Editing a minibinder against the Type IV secretion protein Rhs

Target sequence, from the Sphingomonas Rhs protein: MVSKSISRALTPGELRYAMQVFGTALDYKRVKVHNERAYFFQPSDTAITPDGEVYFPPASYKPDFSGSITSAAWLIHELTHCWQYQQGMWVRVRAMLNRSYEYGDLSKSQKSFLSYGIEAQASIVEDYFLVAHGKTPQQGRGAYQDYVNLIPFAVGKNR

Starting binder, 83 residues: MRLTVEQVKQILRYHIPSDNPNAEIFIDGDSAVLEIRNLSPEHMRDLVALYKVLAVMLRPRGHLGSLRVDGTFLRIRFRELPQ

Folding the sequences together gives this model.
């Protein structure tokens, strides 16, 4: 029998990846991952993160996103929205006002992290995770150190 | 495709933290209404901008928007138009 909770905590694998990125900046006990649509308009291939909890439609949900770097990176993107929420940001409002995921070339930018749009911030953190695991950033450009210098909670800052 | 008033209410609720004690979202006759009190200047600006986006998006879906700002109070209303 498959008995599925409509919500769960992060798995051990997901938590290990999340801690590599957020360290102590995210309160992981407040994070839940849901196997359900949150709203009638949520597309089947889209996750949303209302009130600091992640909702994956059943078609996109995985019991454990840590099984590949790609699926983990998607979760890291959504966990950035959890962090933004925990900082008091109105993530859903800001996302509607600026839908851009692209952030350009970090080696040529003077912008602070919080001056990026809400989705661009999440792309930066997701791409930081990808670069840290030997992958190419997907929404902009930067070397590993560019991400570490930009992201306020980057665990790599202690190196 | 026209939206129901209940669907418009859900769209309003989606954007507002559900644990915000200063926000009320409800149906008033043929309208979905959001009222928020004690807004910071930053949140006020964001909500006014959100209203403008939603007003454009919801008009072809059968809903006419209106906005009231009074000090730190904001009301967004979307009234269902006759078919």

The site on the target combines loop residues, notably Tyr39, Phe40, Phe41, Ile48, Asp51 and Trp90, with a helical surface bearing Arg92, Val93, Arg94, Met96 and Leu97. The binder meets it mainly with two helices and the loop after the first. All structures and binding effects here are computed from models, and none is measured.

The first design makes Y14W in the binder's first helix, where Tyr14 rests against target Tyr39, Phe41, Ile48 and Arg92 and hydrogen bonds to that arginine. The variant is predicted to be a far worse binder than the start. Trp14 keeps those neighbours and reaches target Pro50 but loses the hydrogen bond, and its larger ring may fit poorly.

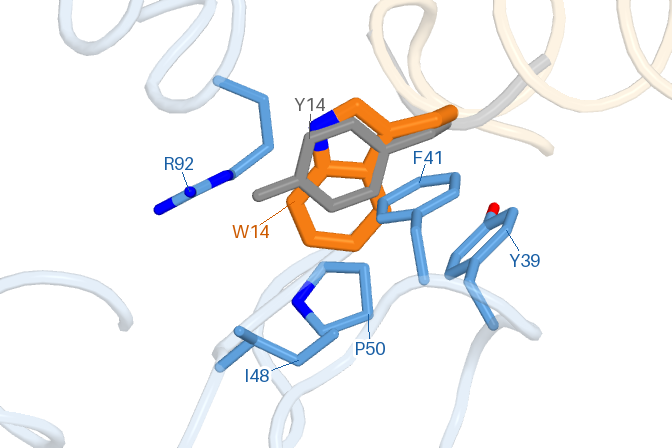
Y14W, with the old side chain in gray, the new in orange, and target Tyr39, Phe41, Ile48, Pro50 and Arg92 in blue. Here and below, any dashes link polar atoms that lie close in one sampled model; the discussion ignores those that don't recur across predictions.

I36W+H43Y changes binder Ile36, on the second strand, and His43, on the second helix, both of which touch target Trp90. With the pair applied, predicted binding is greatly reduced. Both new rings still meet Trp90 and may crowd it, though neither edit can be blamed alone.

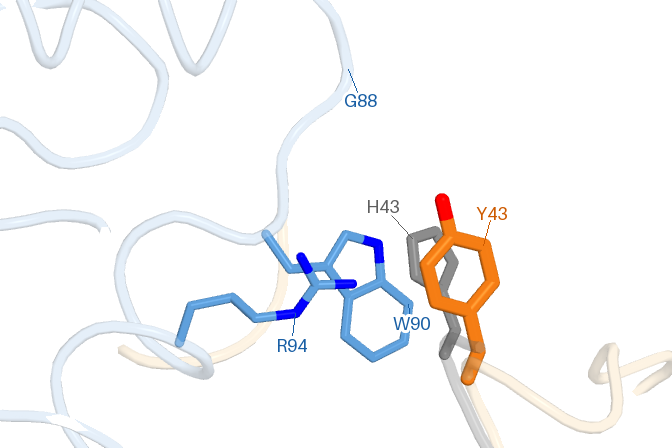
H43Y beside target Gly88, Trp90 and Arg94.

H43R replaces only the histidine lying against target Trp90. In this variant, the modelled interaction is strengthened, and it becomes the working design, the base for further edits. Arg43 keeps the Trp90 contact and hydrogen bonds to the backbone of target Gly88. Either that bond or the removal of a rigid ring could be responsible.

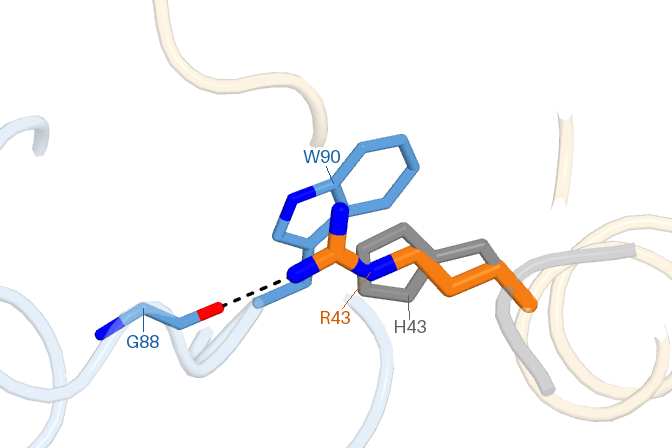
H43R with target Gly88 and Trp90.

Y14F removes the hydroxyl from binder Tyr14, the hydrogen-bond partner of target Arg92. The edit appears to have little effect on predicted binding and is not kept. Phe14 touches the same residues without the bond, which suggests the bond is dispensable, although a new salt bridge between binder Glu42 and target Arg94 may compensate.

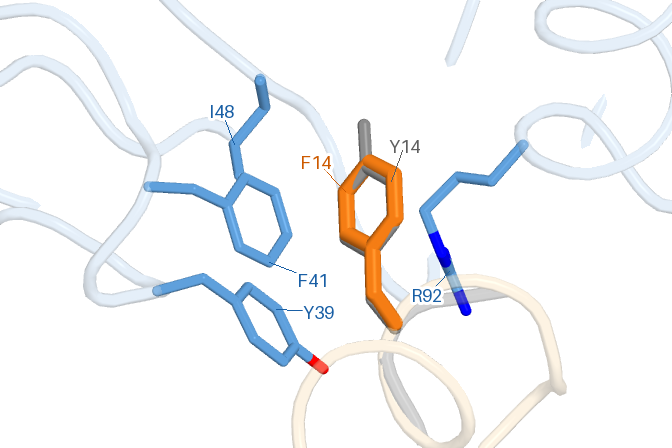
Y14F among target Tyr39, Phe41, Ile48 and Arg92.

Q10E puts a charge on the first helix, where binder Gln10 leans on target Phe40. Next to the working design, the variant is expected to bind about equally well, and Gln10 stays. The similarly shaped glutamate preserves the contact, so shape may matter more than charge here. The Glu42 salt bridge appears again.

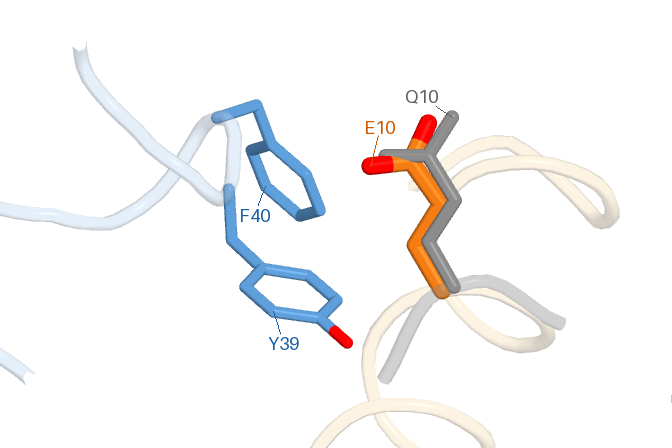
Q10E near target Tyr39 and Phe40.

P17F alters the binder loop, where Pro17 sits against target Trp90. The model makes this a far worse binder than the working design. Phe17 touches target Tyr85 as well as Trp90, so lost contact is not the explanation. Proline restricts the backbone and may hold the loop in a useful shape.

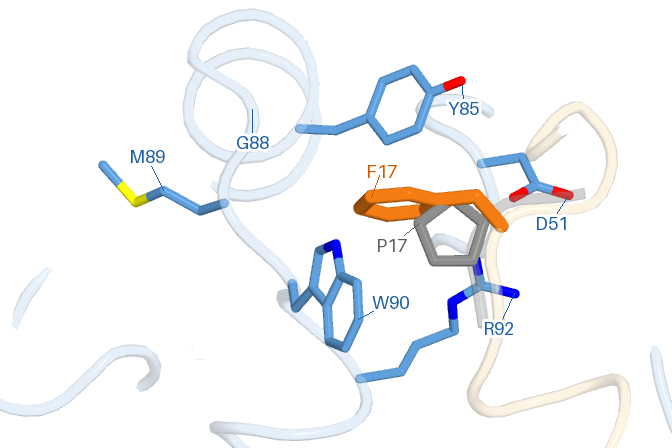
P17F with target Asp51, Tyr85, Trp90 and nearby residues.

I11P replaces binder Ile11, which nestles against target Phe40 and Phe41 from the first helix. With it applied, binding is predicted to be sharply reduced. The variant cannot be placed reliably on the target. Proline lacks the backbone amide hydrogen that a helix uses, and probably distorts this one.

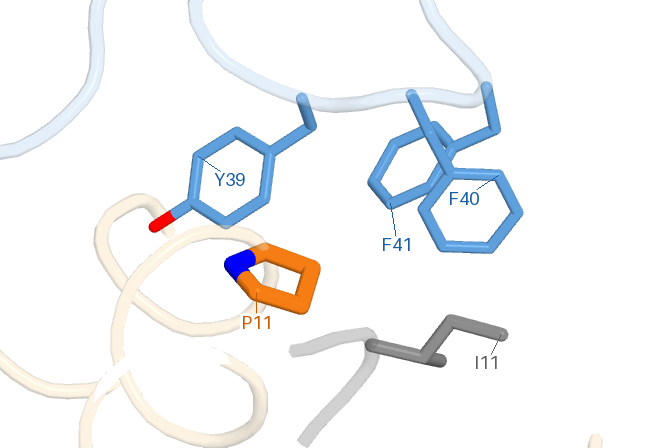
I11P, laid onto the earlier design's pose, with target Tyr39, Phe40 and Phe41.

H15R+I36R changes binder His15, which touches target Arg92, Val93 and Met96 from the first helix, and Ile36, beside target Trp90. In this variant, the computed interaction is greatly weakened, and no trustworthy bound arrangement emerges. Repulsion from Arg92 or a charge in a hydrophobic spot could be at fault, but the edits are not separated.

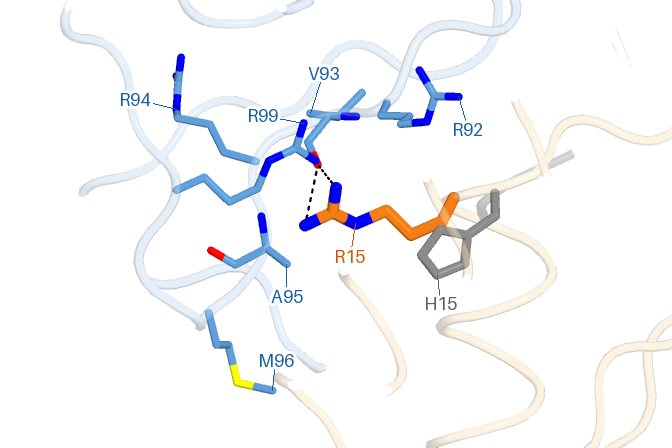
H15R facing target Arg92, Val93, Met96 and their neighbours.

I11W enlarges the binder side chain that meets target Phe40 and Phe41. The edit appears to leave predicted binding about unchanged and is set aside. Trp11 touches both rings, suggesting that this position has room for different hydrophobic shapes.

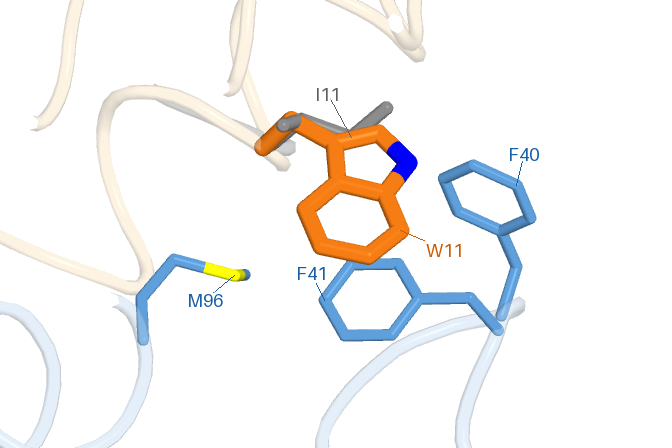
I11W with target Phe40, Phe41 and Met96.

Y14E puts an acid in place of the binder tyrosine that lies among target Tyr39, Phe41, Ile48 and Arg92. Next to the working design, the variant is predicted to bind far worse. Glu14 forms a salt bridge with Arg92 but loses Ile48. Burying a charge beside aromatic rings likely costs more than the bridge returns.

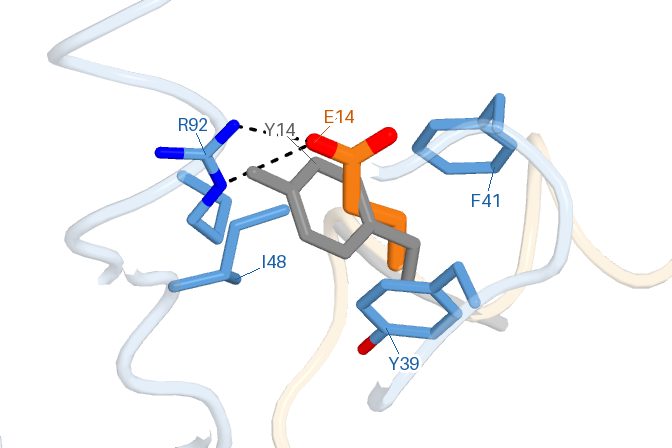
Y14E among target Tyr39, Phe41, Ile48 and Arg92.

I11V+V53K trims binder Ile11, against target Phe40 and Phe41, and replaces Val53, which touches target Met96 from the second helix. The variant is a better predicted binder, and both edits join H43R in the working design. Val11 retains both phenylalanines, Lys53 spans target Met96 and Leu97, and binder Met57 now reaches Met96. Lysine's long hydrocarbon stem may cover this surface well, though neither edit is tested alone.

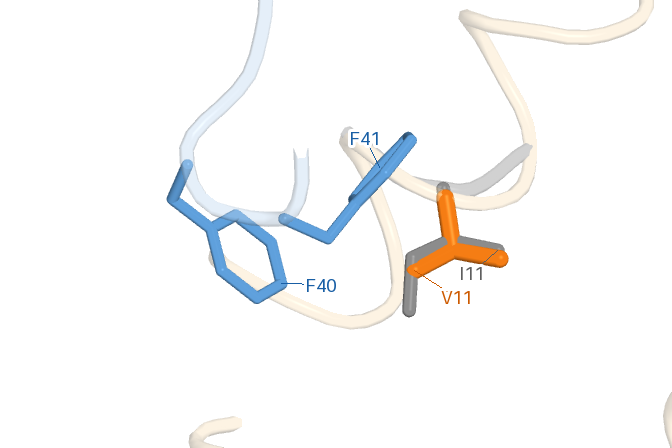
I11V against target Phe40 and Phe41.

H15F swaps the ring that the binder presents to target Arg92, Val93 and Met96. With it applied, modelled binding is enhanced, and the edit is carried forward. Phe15 has the same partners, while contacts from binder Gln10 to target Tyr39 and from binder Met57 to target Met96 drop away. A nonpolar ring plausibly suits this largely hydrophobic patch better than histidine does.

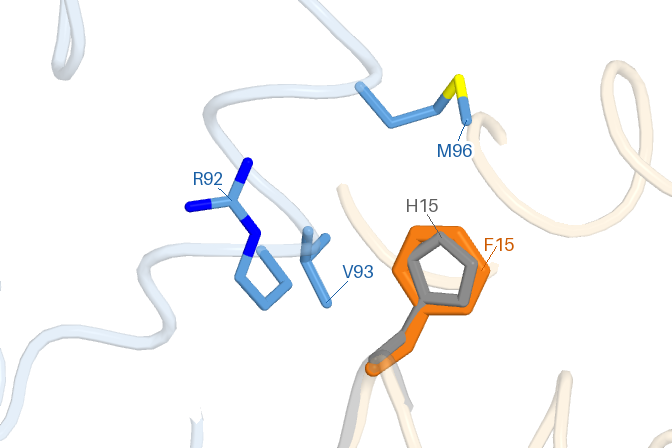
H15F with target Arg92, Val93 and Met96.

L47I moves the branch point of binder Leu47, a second-helix neighbour of target Trp90. In this variant, the predicted interaction is roughly preserved, and Leu47 stays. Ile47 adds target Val93 and binder Leu39 settles against Trp90, yet these extra contacts bring no evident gain.

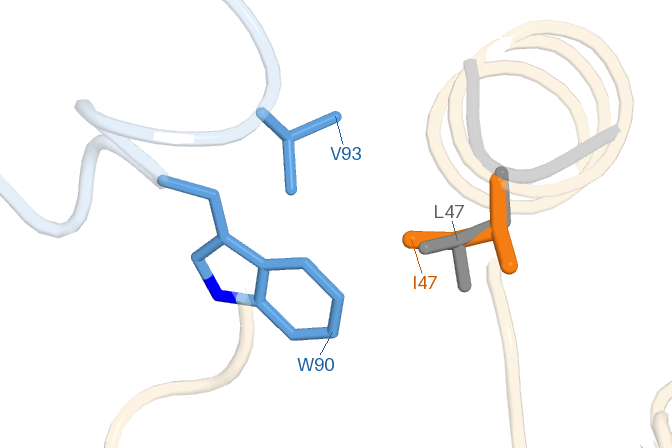
L47I beside target Trp90 and Val93.

L3I+L39F edits two binder loop residues: Leu3, which lies on target Phe40, and Leu39, which only grazes target Trp90. The pair appears to impair predicted binding and is dropped. Neither new side chain holds a lasting contact with the target, and either loss could contribute.

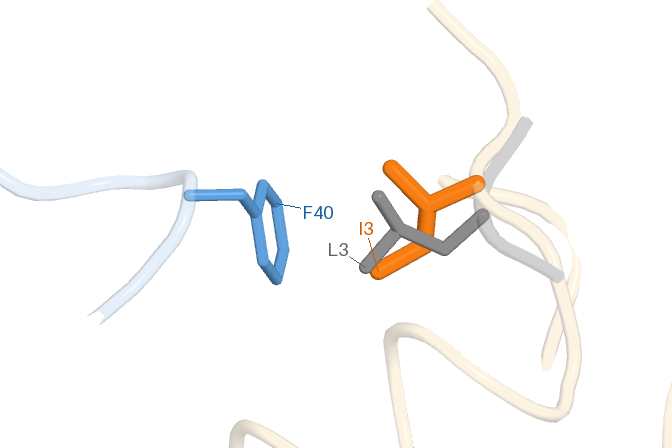
L3I near target Phe40.

Y14M+A49G replaces binder Tyr14, in its cluster of target Tyr39, Phe41, Ile48 and Arg92, and Ala49, which meets target Leu97 from the second helix. Next to the working design, the variant is expected to bind worse. Met14 keeps only Tyr39 and Phe41, Gly49 scarcely reaches Leu97, and binder Asp19 loses its hydrogen bond to target Tyr85. Thinner packing or a helix loosened by glycine could account for the decline.

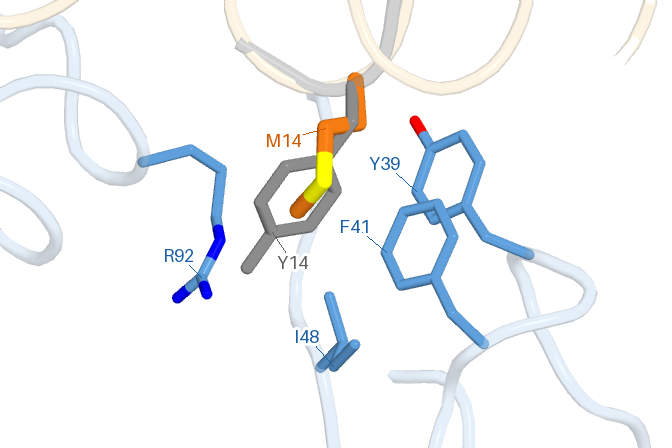
Y14M among target Tyr39, Phe41, Ile48 and Arg92.

R43V shortens the binder residue that touches target Trp90 and bonds to the Gly88 backbone. The variant is predicted to be about as good a binder as the working design, which keeps Arg43. Val43 holds Trp90 without the bond, and binder Leu47 gains target Val93. The earlier benefit of H43R may therefore owe more to removing histidine than to bonding Gly88.

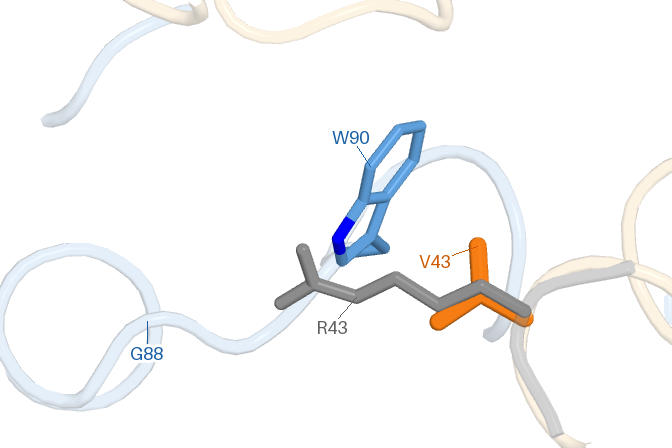
R43V with target Gly88 and Trp90.

S18A removes a hydroxyl from the binder loop, where Ser18 hydrogen bonds to target Asp51 through both side chain and backbone. With it applied, computed binding is essentially maintained, and the edit is not adopted. Ala18 retains the backbone bond, which seems to be enough.

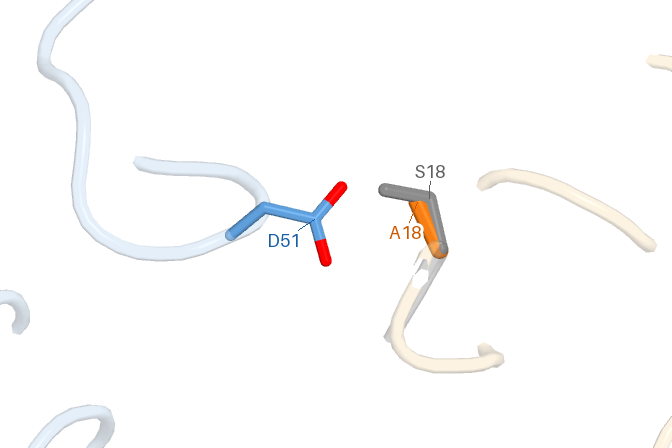
S18A beside target Asp51.

Y14N substitutes a small amide for the binder ring that contacts target Tyr39, Phe41, Ile48 and Arg92. In this variant, the modelled interaction is about preserved, and Tyr14 stays. Asn14 touches Tyr39 and Phe41 and hydrogen bonds to Arg92, but loses Ile48. Elsewhere, binder Met57 regains target Met96 and binder Leu50 leaves target Val93. A neutral hydrogen-bonding group can apparently stand in for the ring.

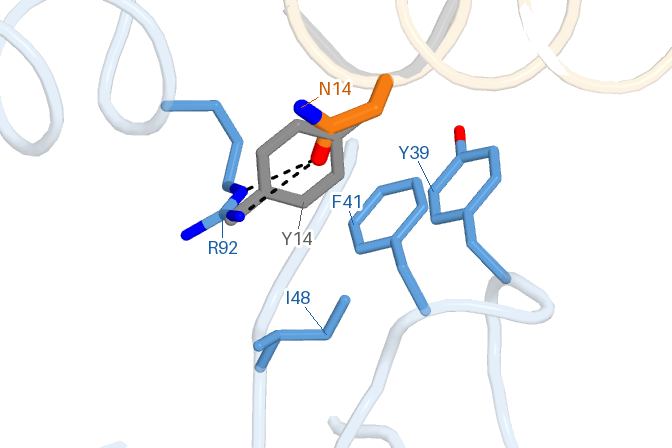
Y14N among target Tyr39, Phe41, Ile48 and Arg92.

The best design overall is I11V+H15F+H43R+V53K, which has a confidently modelled interface and is predicted to bind far better than the start.

Final sequence: MRLTVEQVKQVLRYFIPSDNPNAEIFIDGDSAVLEIRNLSPERMRDLVALYKKLAVMLRPRGHLGSLRVDGTFLRIRFRELPQ

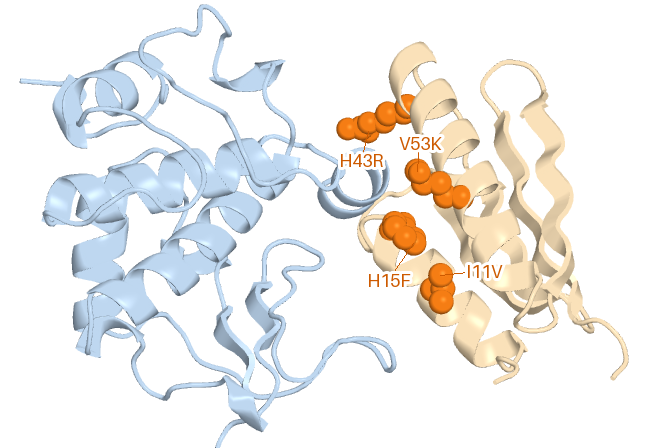
The whole final complex, with the target in pale blue, the binder in pale orange and side chains that differ from the start as orange spheres.

Against this target, the predictions favor a largely hydrophobic binder face. Binder Leu3, Gln7, Gln10 and a nonpolar residue at 11 cover target Phe40, with position 11 also reaching Phe41. Binder Phe15, Ala49, Leu50 and Lys53 cover the target helix around Val93, Met96 and Leu97. Binder Pro17, Ile36, Leu47 and arginine or valine at 43 surround target Trp90, while the backbone at 18 bonds to target Asp51.

At binder position 14, the predictions favor a neutral residue that engages target Arg92 by packing or hydrogen bonding, as tyrosine, phenylalanine and asparagine do, and they disfavor bulky tryptophan or charged glutamate. They also argue against proline at 11 and phenylalanine at 17 and, less certainly because those edits come in pairs, against arginine at 15 and 36 or large rings at 36 and 43.